Student: The target is a DUF4625 domain-containing protein from Bacteroidales.

Target sequence: MKMKQIMIWMILAVGLSVGACHQTTVGYLLTENASYDPDTMYIRKTLDPELDAVRIENKAPWVSLALQGYEGTQQILFSVESVTSNQGEEAAAIFKKDLTIRGGGVLLYPLENDAKPGVYKVSVRLTNPGYSHVLRDAMTIIVE

Starting minibinder: SELQQLERELKELIEQINVLTVQIYFLARRNGVPDPPAHAAQPGGGTEEEQELRRQYREKLREQRRVRARYREVRRQQ

The predicted pose of the binder on its target:
Amino acid sequence: MKMKQIMIWMILAVGLSVGACHQTTVGYLLTENASYDPDTMYIRKTLDPELDAVRIENKAPWVSLALQGYEGTQQILFSVESVTSNQGEEAAAIFKKDLTIRGGGVLLYPLENDAKPGVYKVSVRLTNPGYSHVLRDAMTIIVE
Amino acid sequence: SELQQLERELKELIEQINVLTVQIYFLARRNGVPDPPAHAAQPGGGTEEEQELRRQYREKLREQRRVRARYREVRRQQ
């Protein structure tokens, strides 16, 4: 390789490295006061024709309240960290499989599901550039 | 007992709050809001109909907080 070609490659490598190396994370994620309120949600295996009328009519899933009291640099991503249950690990795994979380920490659970009646403790993870925090047992979901 | 009555009342309030959450979700979905679950759960914004449902939601949430506080106090006394 000639001297000019080596220099061109070195300049390109430095340029790419400088761009990548200067990507420092500046931001924050505060979750100390984050919670659901209420922090309990009830799911019914047999839908109530009065309480669940809107859900039945619109085929709407079970939907939680948004998480409150967190603050941080955007974008804040939410994930289900874990589920535990008084019905054991297998029941918790089946429940967790269909549990999803959307922006704002809103939890969704399908109307048609295989969840065993019981108590499910849901831990939620918040993640943004440079930070990740877990809210242990943030939501208690009671399947009846 | 008083504790059992408060537990039933708290459950009813939690369920009523969820009914309002679903109603807000459906209304946001019908109004073409991107990501309706997130919008339905967030305060503020939306049509006059949505704002009325959110007012009812906030009222029920305040009531649930009062009952929860009383429940915790009664439980502590046992």
């Amino acid at each position: 390789m000639k001297m000019k070609q080596i220099m061109i490659w070195m300049i390109l490598a430095v340029g790419l490295s400088v761009g990548a190396c200067h990507q420092t994370t500046v931001g924050y994620l505060l979750t100390e006061n984050a919670s659901y309120d209420p922090d309990t949600m009830y799911i019914r295996k047999t839908l109530d024709p009065e309480l669940d009328a809107v859900r039945i009519e619109n085929k709407a899933p079970w939907v939680s309240l948004a998480l409150q009291g967190y603050e941080g640099t955007q974008q804040i991503l939410f994930s289900v960290e874990s589920v535990t249950s008084n019905q054991g690990e297998e029941a918790a795994a089946i429940f967790k499989k269909d549990l999803t979380i959307r922006g704002g920490g809103v939890l969704l659970y399908p109307l048609e599901n295989d969840a065993k009646p019981g108590v499910y403790k849901v831990s939620v993870r918040l993640t943004n550039p440079g930070y990740s925090h877990v809210l242990r047992d943030a939501m208690t979901i009671i399947v009846e | 007992s008083e504790l059992q009555q408060l537990e039933r009342e708290l459950k009813e309030l939690i369920e009523q709050i969820n009914v309002l959450t679903v109603q807000i979700y459906f209304l946001a979905r019908r109004n073409g809001v991107p990501d309706p679950p997130a919008h339905a759960a967030q305060p503020g914004g939306g049509t006059e109909e949505e704002q009325e449902l959110r007012r009812q939601y906030r009222e029920k949430l305040r009531e649930q907080r009062r009952v929860r506080a009383r429940y915790r106090e009664v439980r502590r006394q046992q």

Tutor: Every structure and outcome here is predicted rather than measured.

Student: Does the first trial, I14S, make the binder–target association less stable?

Tutor: Yes, it is predicted to be far less stable. Ile14, in the binder's first helix, rests against target Pro38, Thr40 and Tyr42. With serine, the binder cannot be placed reliably. A small polar side chain probably cannot cover that largely nonpolar patch.

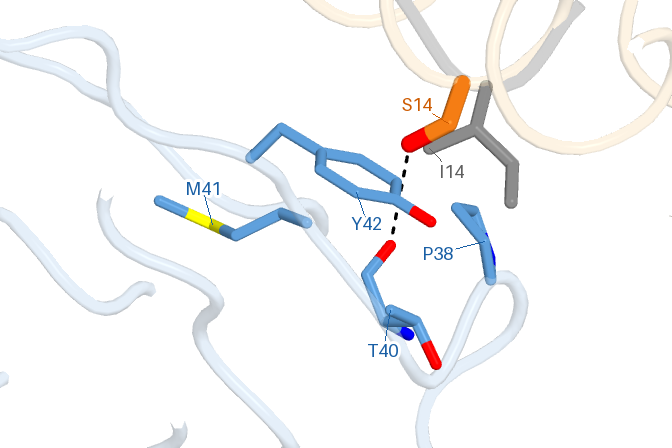
I14S beside target Pro38, Thr40 and Tyr42, with the old side chain gray, the new one orange and target residues blue. In every panel, a dashed line is a polar contact in that particular model; some don't hold up in repeat predictions, and the text doesn't count them.

Student: In which direction does K11Y push binding?

Tutor: Sharply downward, in the prediction. Binder Lys11, one turn earlier, lies against target Tyr42 and forms a salt bridge with Glu144. The variant has no dependable bound arrangement, plausibly because tyrosine removes the charge and adds a rigid ring.

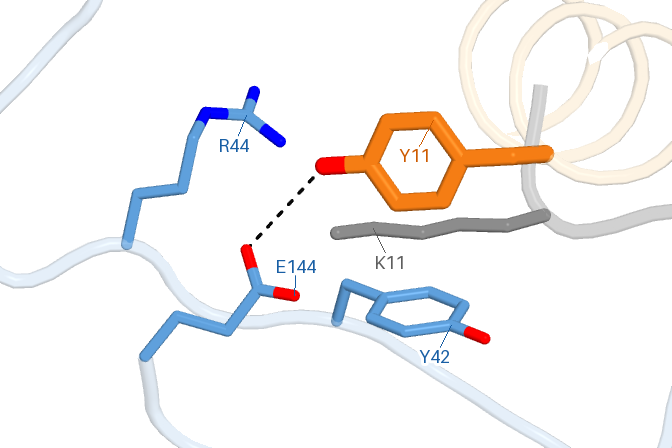
K11Y with target Tyr42, Arg44 and Glu144.

Student: Does the Q64K variant bind less or more avidly than the current lead?

Tutor: About equally, as modelled. In the binder's third helix, lysine keeps glutamine's contact with target Pro38 and adds a salt bridge to target Asp37. Meanwhile binder Arg68 switches from that aspartate to target Asp39, so the charge pairs may be rearranging for little net benefit.

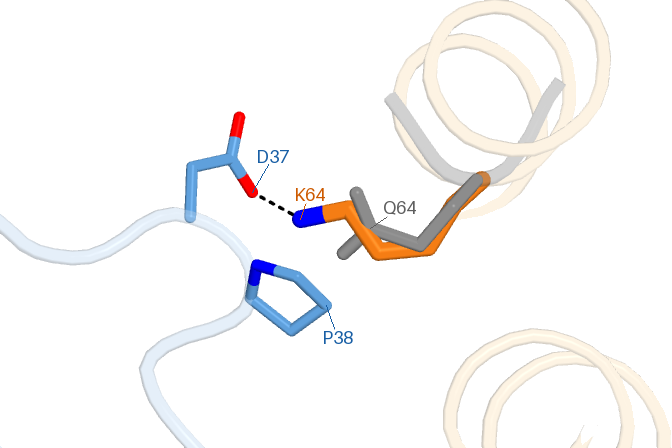
Q64K with target Asp37 and Pro38.

Student: Explain briefly how N18D changes binding.

Tutor: It leaves predicted binding about as is. Asn18, in the binder's first helix, hydrogen-bonds to target Arg55 and the Val63 backbone. Aspartate instead forms a salt bridge with Arg55 but sits near the target's negatively charged Asp52. Gains and losses may cancel.

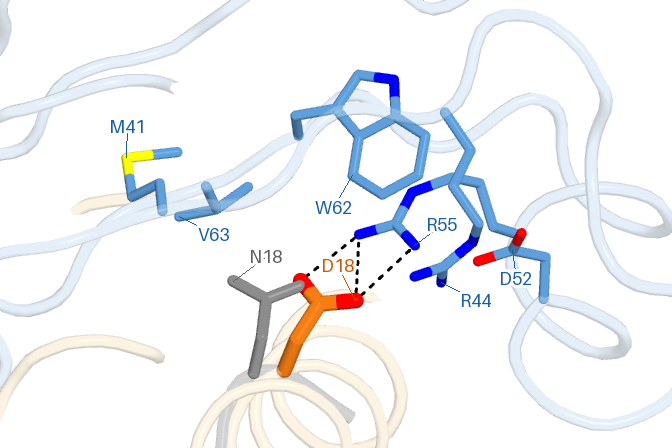
N18D with target Asp52, Arg55 and Val63.

Student: Does T21V destabilize the association?

Tutor: No, computed stability is about the same. Binder Thr21, in the first helix, only grazes target Val63, Ser64 and Leu65. Valine, similarly sized but nonpolar, settles against Val63 and Leu65. Binder Tyr25 also gains a contact, but binder Val22 and Leu61 lose theirs, perhaps offsetting this.

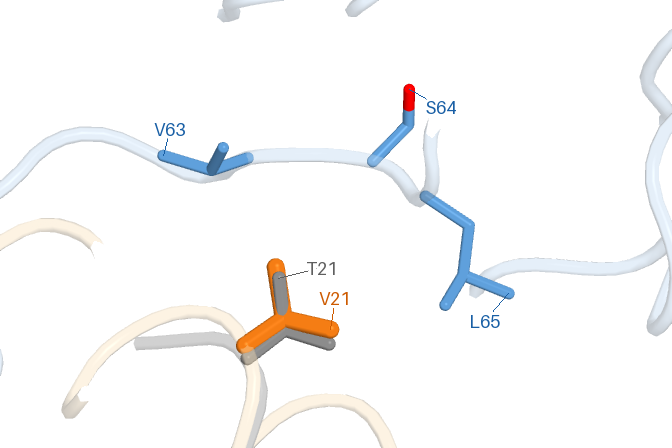
T21V with target Val63, Ser64 and Leu65.

Student: Which way does I14M push binding?

Tutor: Far downward, by prediction. Methionine still meets target Pro38 and Thr40 but loses Tyr42, and binder Glu15, Ile17 and Leu61 lose contacts too. Taken with serine, this suggests that the site needs isoleucine's branched shape as well as its hydrophobicity.

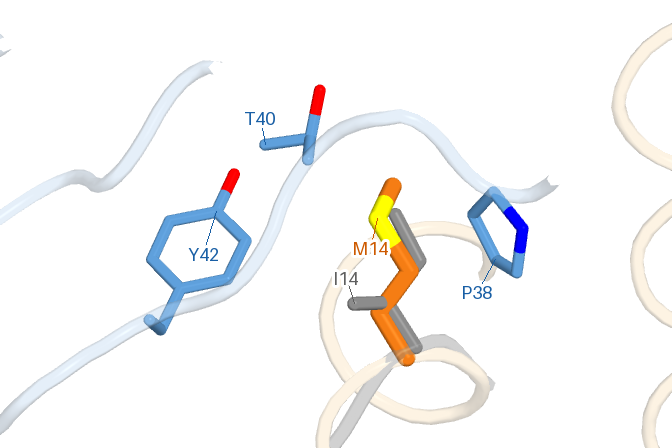
I14M with target Pro38, Thr40 and Tyr42.

Student: Does I17Y bind less or more avidly than the current lead?

Tutor: Less avidly, as predicted, so the starting design remains the lead. At this first-helix position, both side chains touch target Pro38 and Leu65. Contacts shift elsewhere, with binder Leu61 moving from target Asp37 to Leu65. The larger ring may crowd its neighbours, but the contacts don't clearly explain the decline.

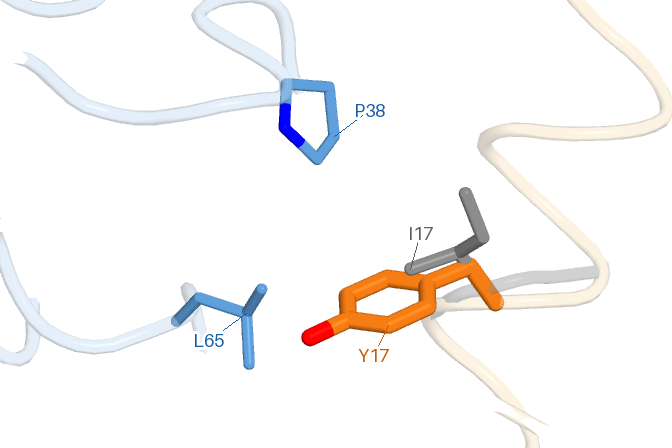
I17Y with target Pro38 and Leu65.

Student: How does Q64F change binding?

Tutor: It boosts predicted binding, and this variant becomes the current lead. Like glutamine, phenylalanine touches target Pro38, but an aromatic face probably suits proline's ring better than glutamine or lysine does. Elsewhere, binder Glu15 reaches target Leu51, while binder Leu61 leaves target Asp37.

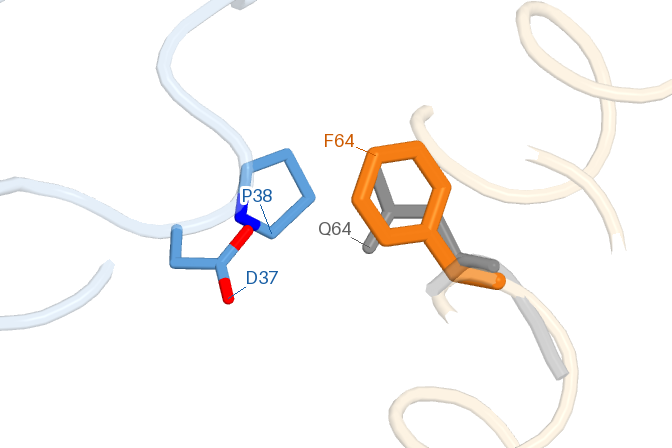
Q64F with target Asp37 and Pro38.

Student: With Q64F carried forward, does Q23R make the association less stable?

Tutor: No, modelled stability is about the same. Glutamine and arginine both merely brush target Val54 from the binder's first helix, and the added charge finds no partner.

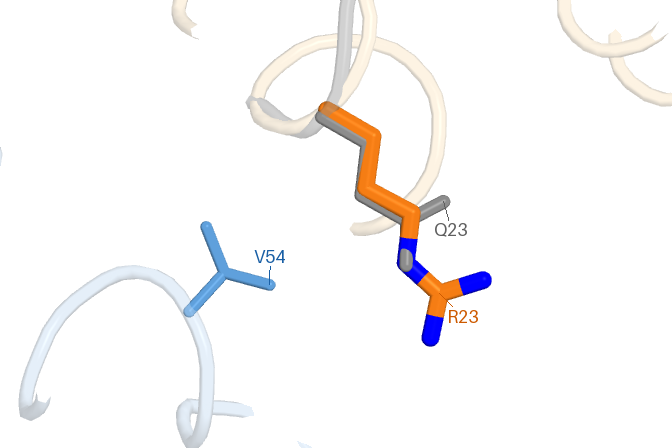
Q23R with target Val54.

Student: Where does P37T push binding?

Tutor: Nowhere much; the prediction stays put. Binder Pro37, in the second helix, nestles against target Arg102 and Val106. Threonine keeps those contacts, suggesting that either compact side chain can serve.

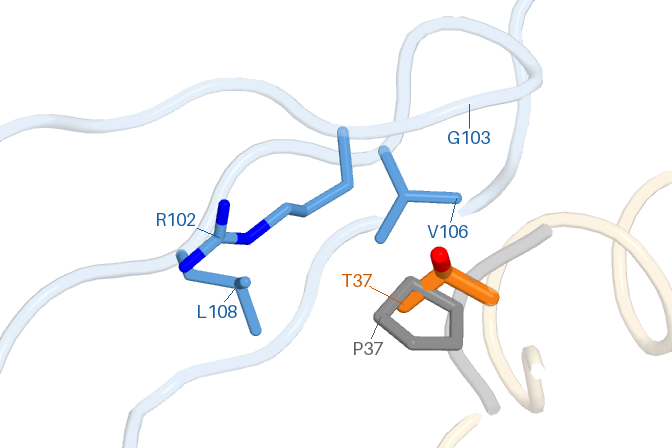
P37T with target Arg102, Gly103, Val106 and Leu108.

Student: Is the V22Y variant a less or more avid binder than the current lead?

Tutor: It is expected to be about equally avid. Binder Val22, in the first helix, touches target Val54. Tyrosine keeps that contact and reaches target Ala60, while binder Thr21 meets target Leu65. Covering more surface brings no evident advantage here.

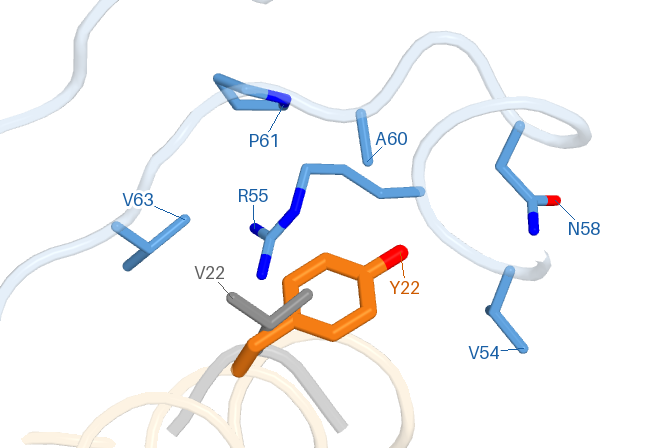
V22Y among target residues including Val54 and Ala60.

Student: Briefly, what does R29Y do to binding?

Tutor: It leaves computed binding much as it is. Arg29, late in the binder's first helix, only skims target Asn58, and tyrosine makes no lasting contact. Binder Ala38 also leaves target Gly103, apparently at little cost.

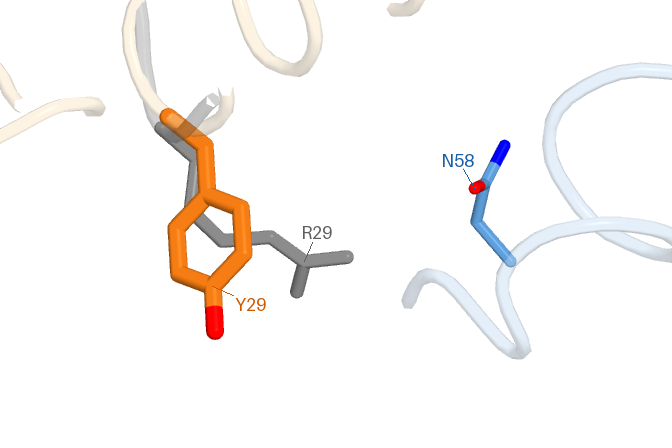
R29Y with target Asn58.

Student: Does I17L make the complex less stable?

Tutor: No, predicted stability is similar. Leucine preserves isoleucine's contact with target Pro38. Given the tyrosine result, binder position 17 seems to prefer a medium-sized aliphatic side chain, with some freedom in branching.

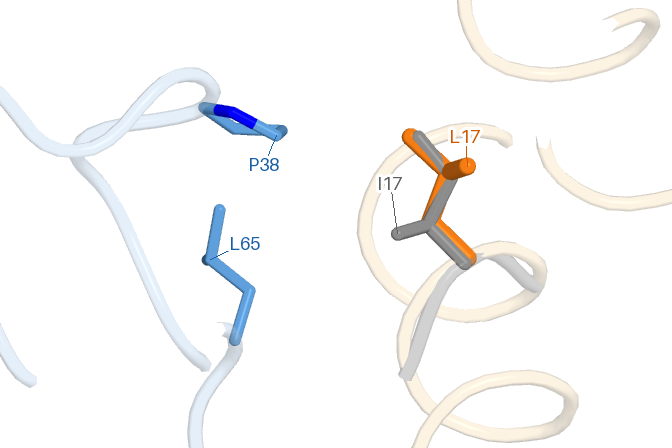
I17L with target Pro38 and Leu65.

Student: In which direction does E15N move binding?

Tutor: Neither; modelled binding holds about level. Binder Glu15, in the first helix, touches target Tyr42 and Leu51 and forms a salt bridge with Arg44, but lies near the target's like-charged Glu144. Asparagine keeps Leu51 and hydrogen-bonds to Arg44. Relief from repulsion may balance losing the bridge and the Tyr42 contact.

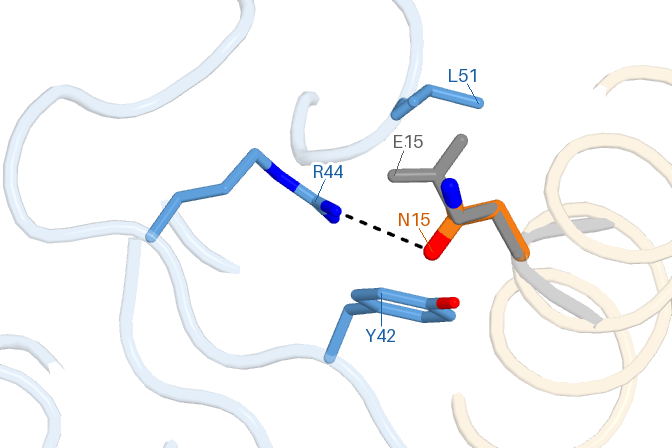
E15N with target Tyr42, Arg44 and Leu51.

Student: Does F26V bind less or more avidly than the current lead?

Tutor: More avidly, by prediction, so it takes the lead. Binder Phe26, in the first helix, lies against target Val54 and Asn58. Valine keeps only Asn58, but binder Gln23 now meets Val54 and binder Tyr25 meets target Ala60, although binder Glu15 loses target Leu51. The smaller side chain may let this part of the helix sit closer.

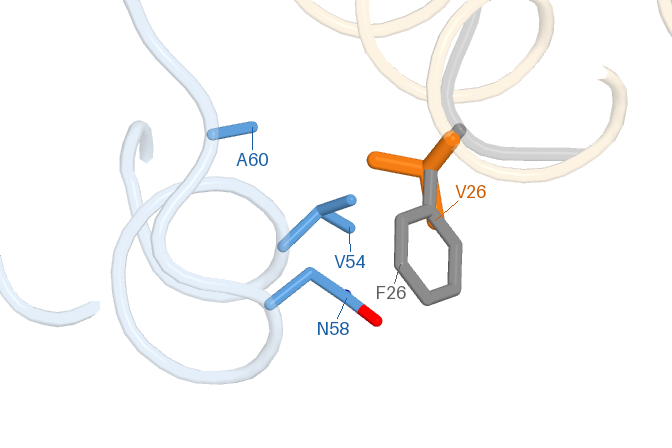
F26V with target Val54, Asn58 and Ala60.

Student: With F26V also retained, explain how E7D changes binding.

Tutor: It leaves predicted binding essentially unchanged. Neither glutamate nor the shorter aspartate maintains contact with the target from this early first-helix position.

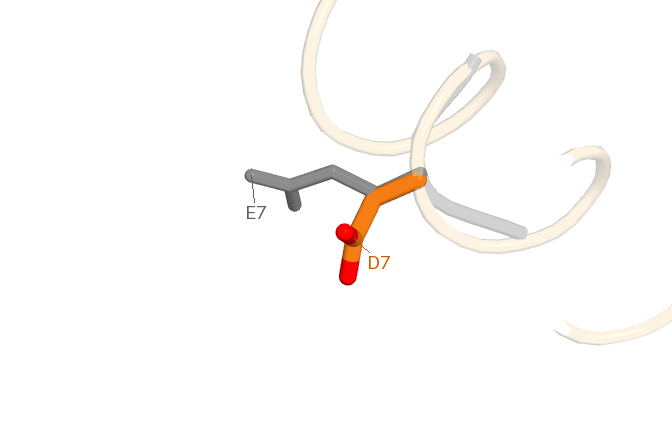
E7D, with no target residue near enough to draw.

Student: Which design is best overall?

Tutor: The one carrying the replacements Q64F and F26V. It is predicted to bind far better than the start, with a confidently modelled interface.

Final sequence: SELQQLERELKELIEQINVLTVQIYVLARRNGVPDPPAHAAQPGGGTEEEQELRRQYREKLREFRRVRARYREVRRQQ

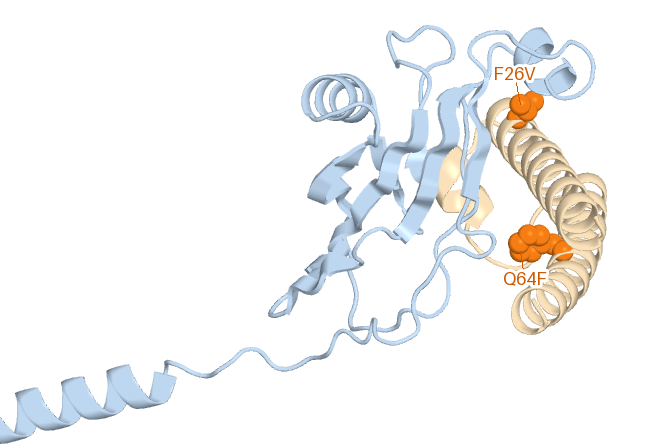
The final complex, with the target pale blue, the binder pale orange and the Q64F and F26V side chains as orange spheres.

Student: What does this target want from a binder?

Tutor: The predictions favor a first helix anchored by Ile14 on target Pro38, Thr40 and Tyr42, with binder Lys11 touching Tyr42 and pairing with target Glu144. Along that helix, they favor isoleucine or leucine at 17 and valine over phenylalanine at 26, and accept alternative polar partners for target Arg44 and Arg55 at 15 and 18.

From the third helix, they favor aromatic Phe64 against target Pro38, while binder Arg65 and Arg68 pair with target Asp37. In the second, proline or threonine at binder position 37 suits target Arg102 and Val106.

They argue against serine or methionine at binder position 14 and tyrosine at 11 or 17. Extra contacts alone often leave predicted binding unchanged, so the fit of a side chain appears to matter more than its reach.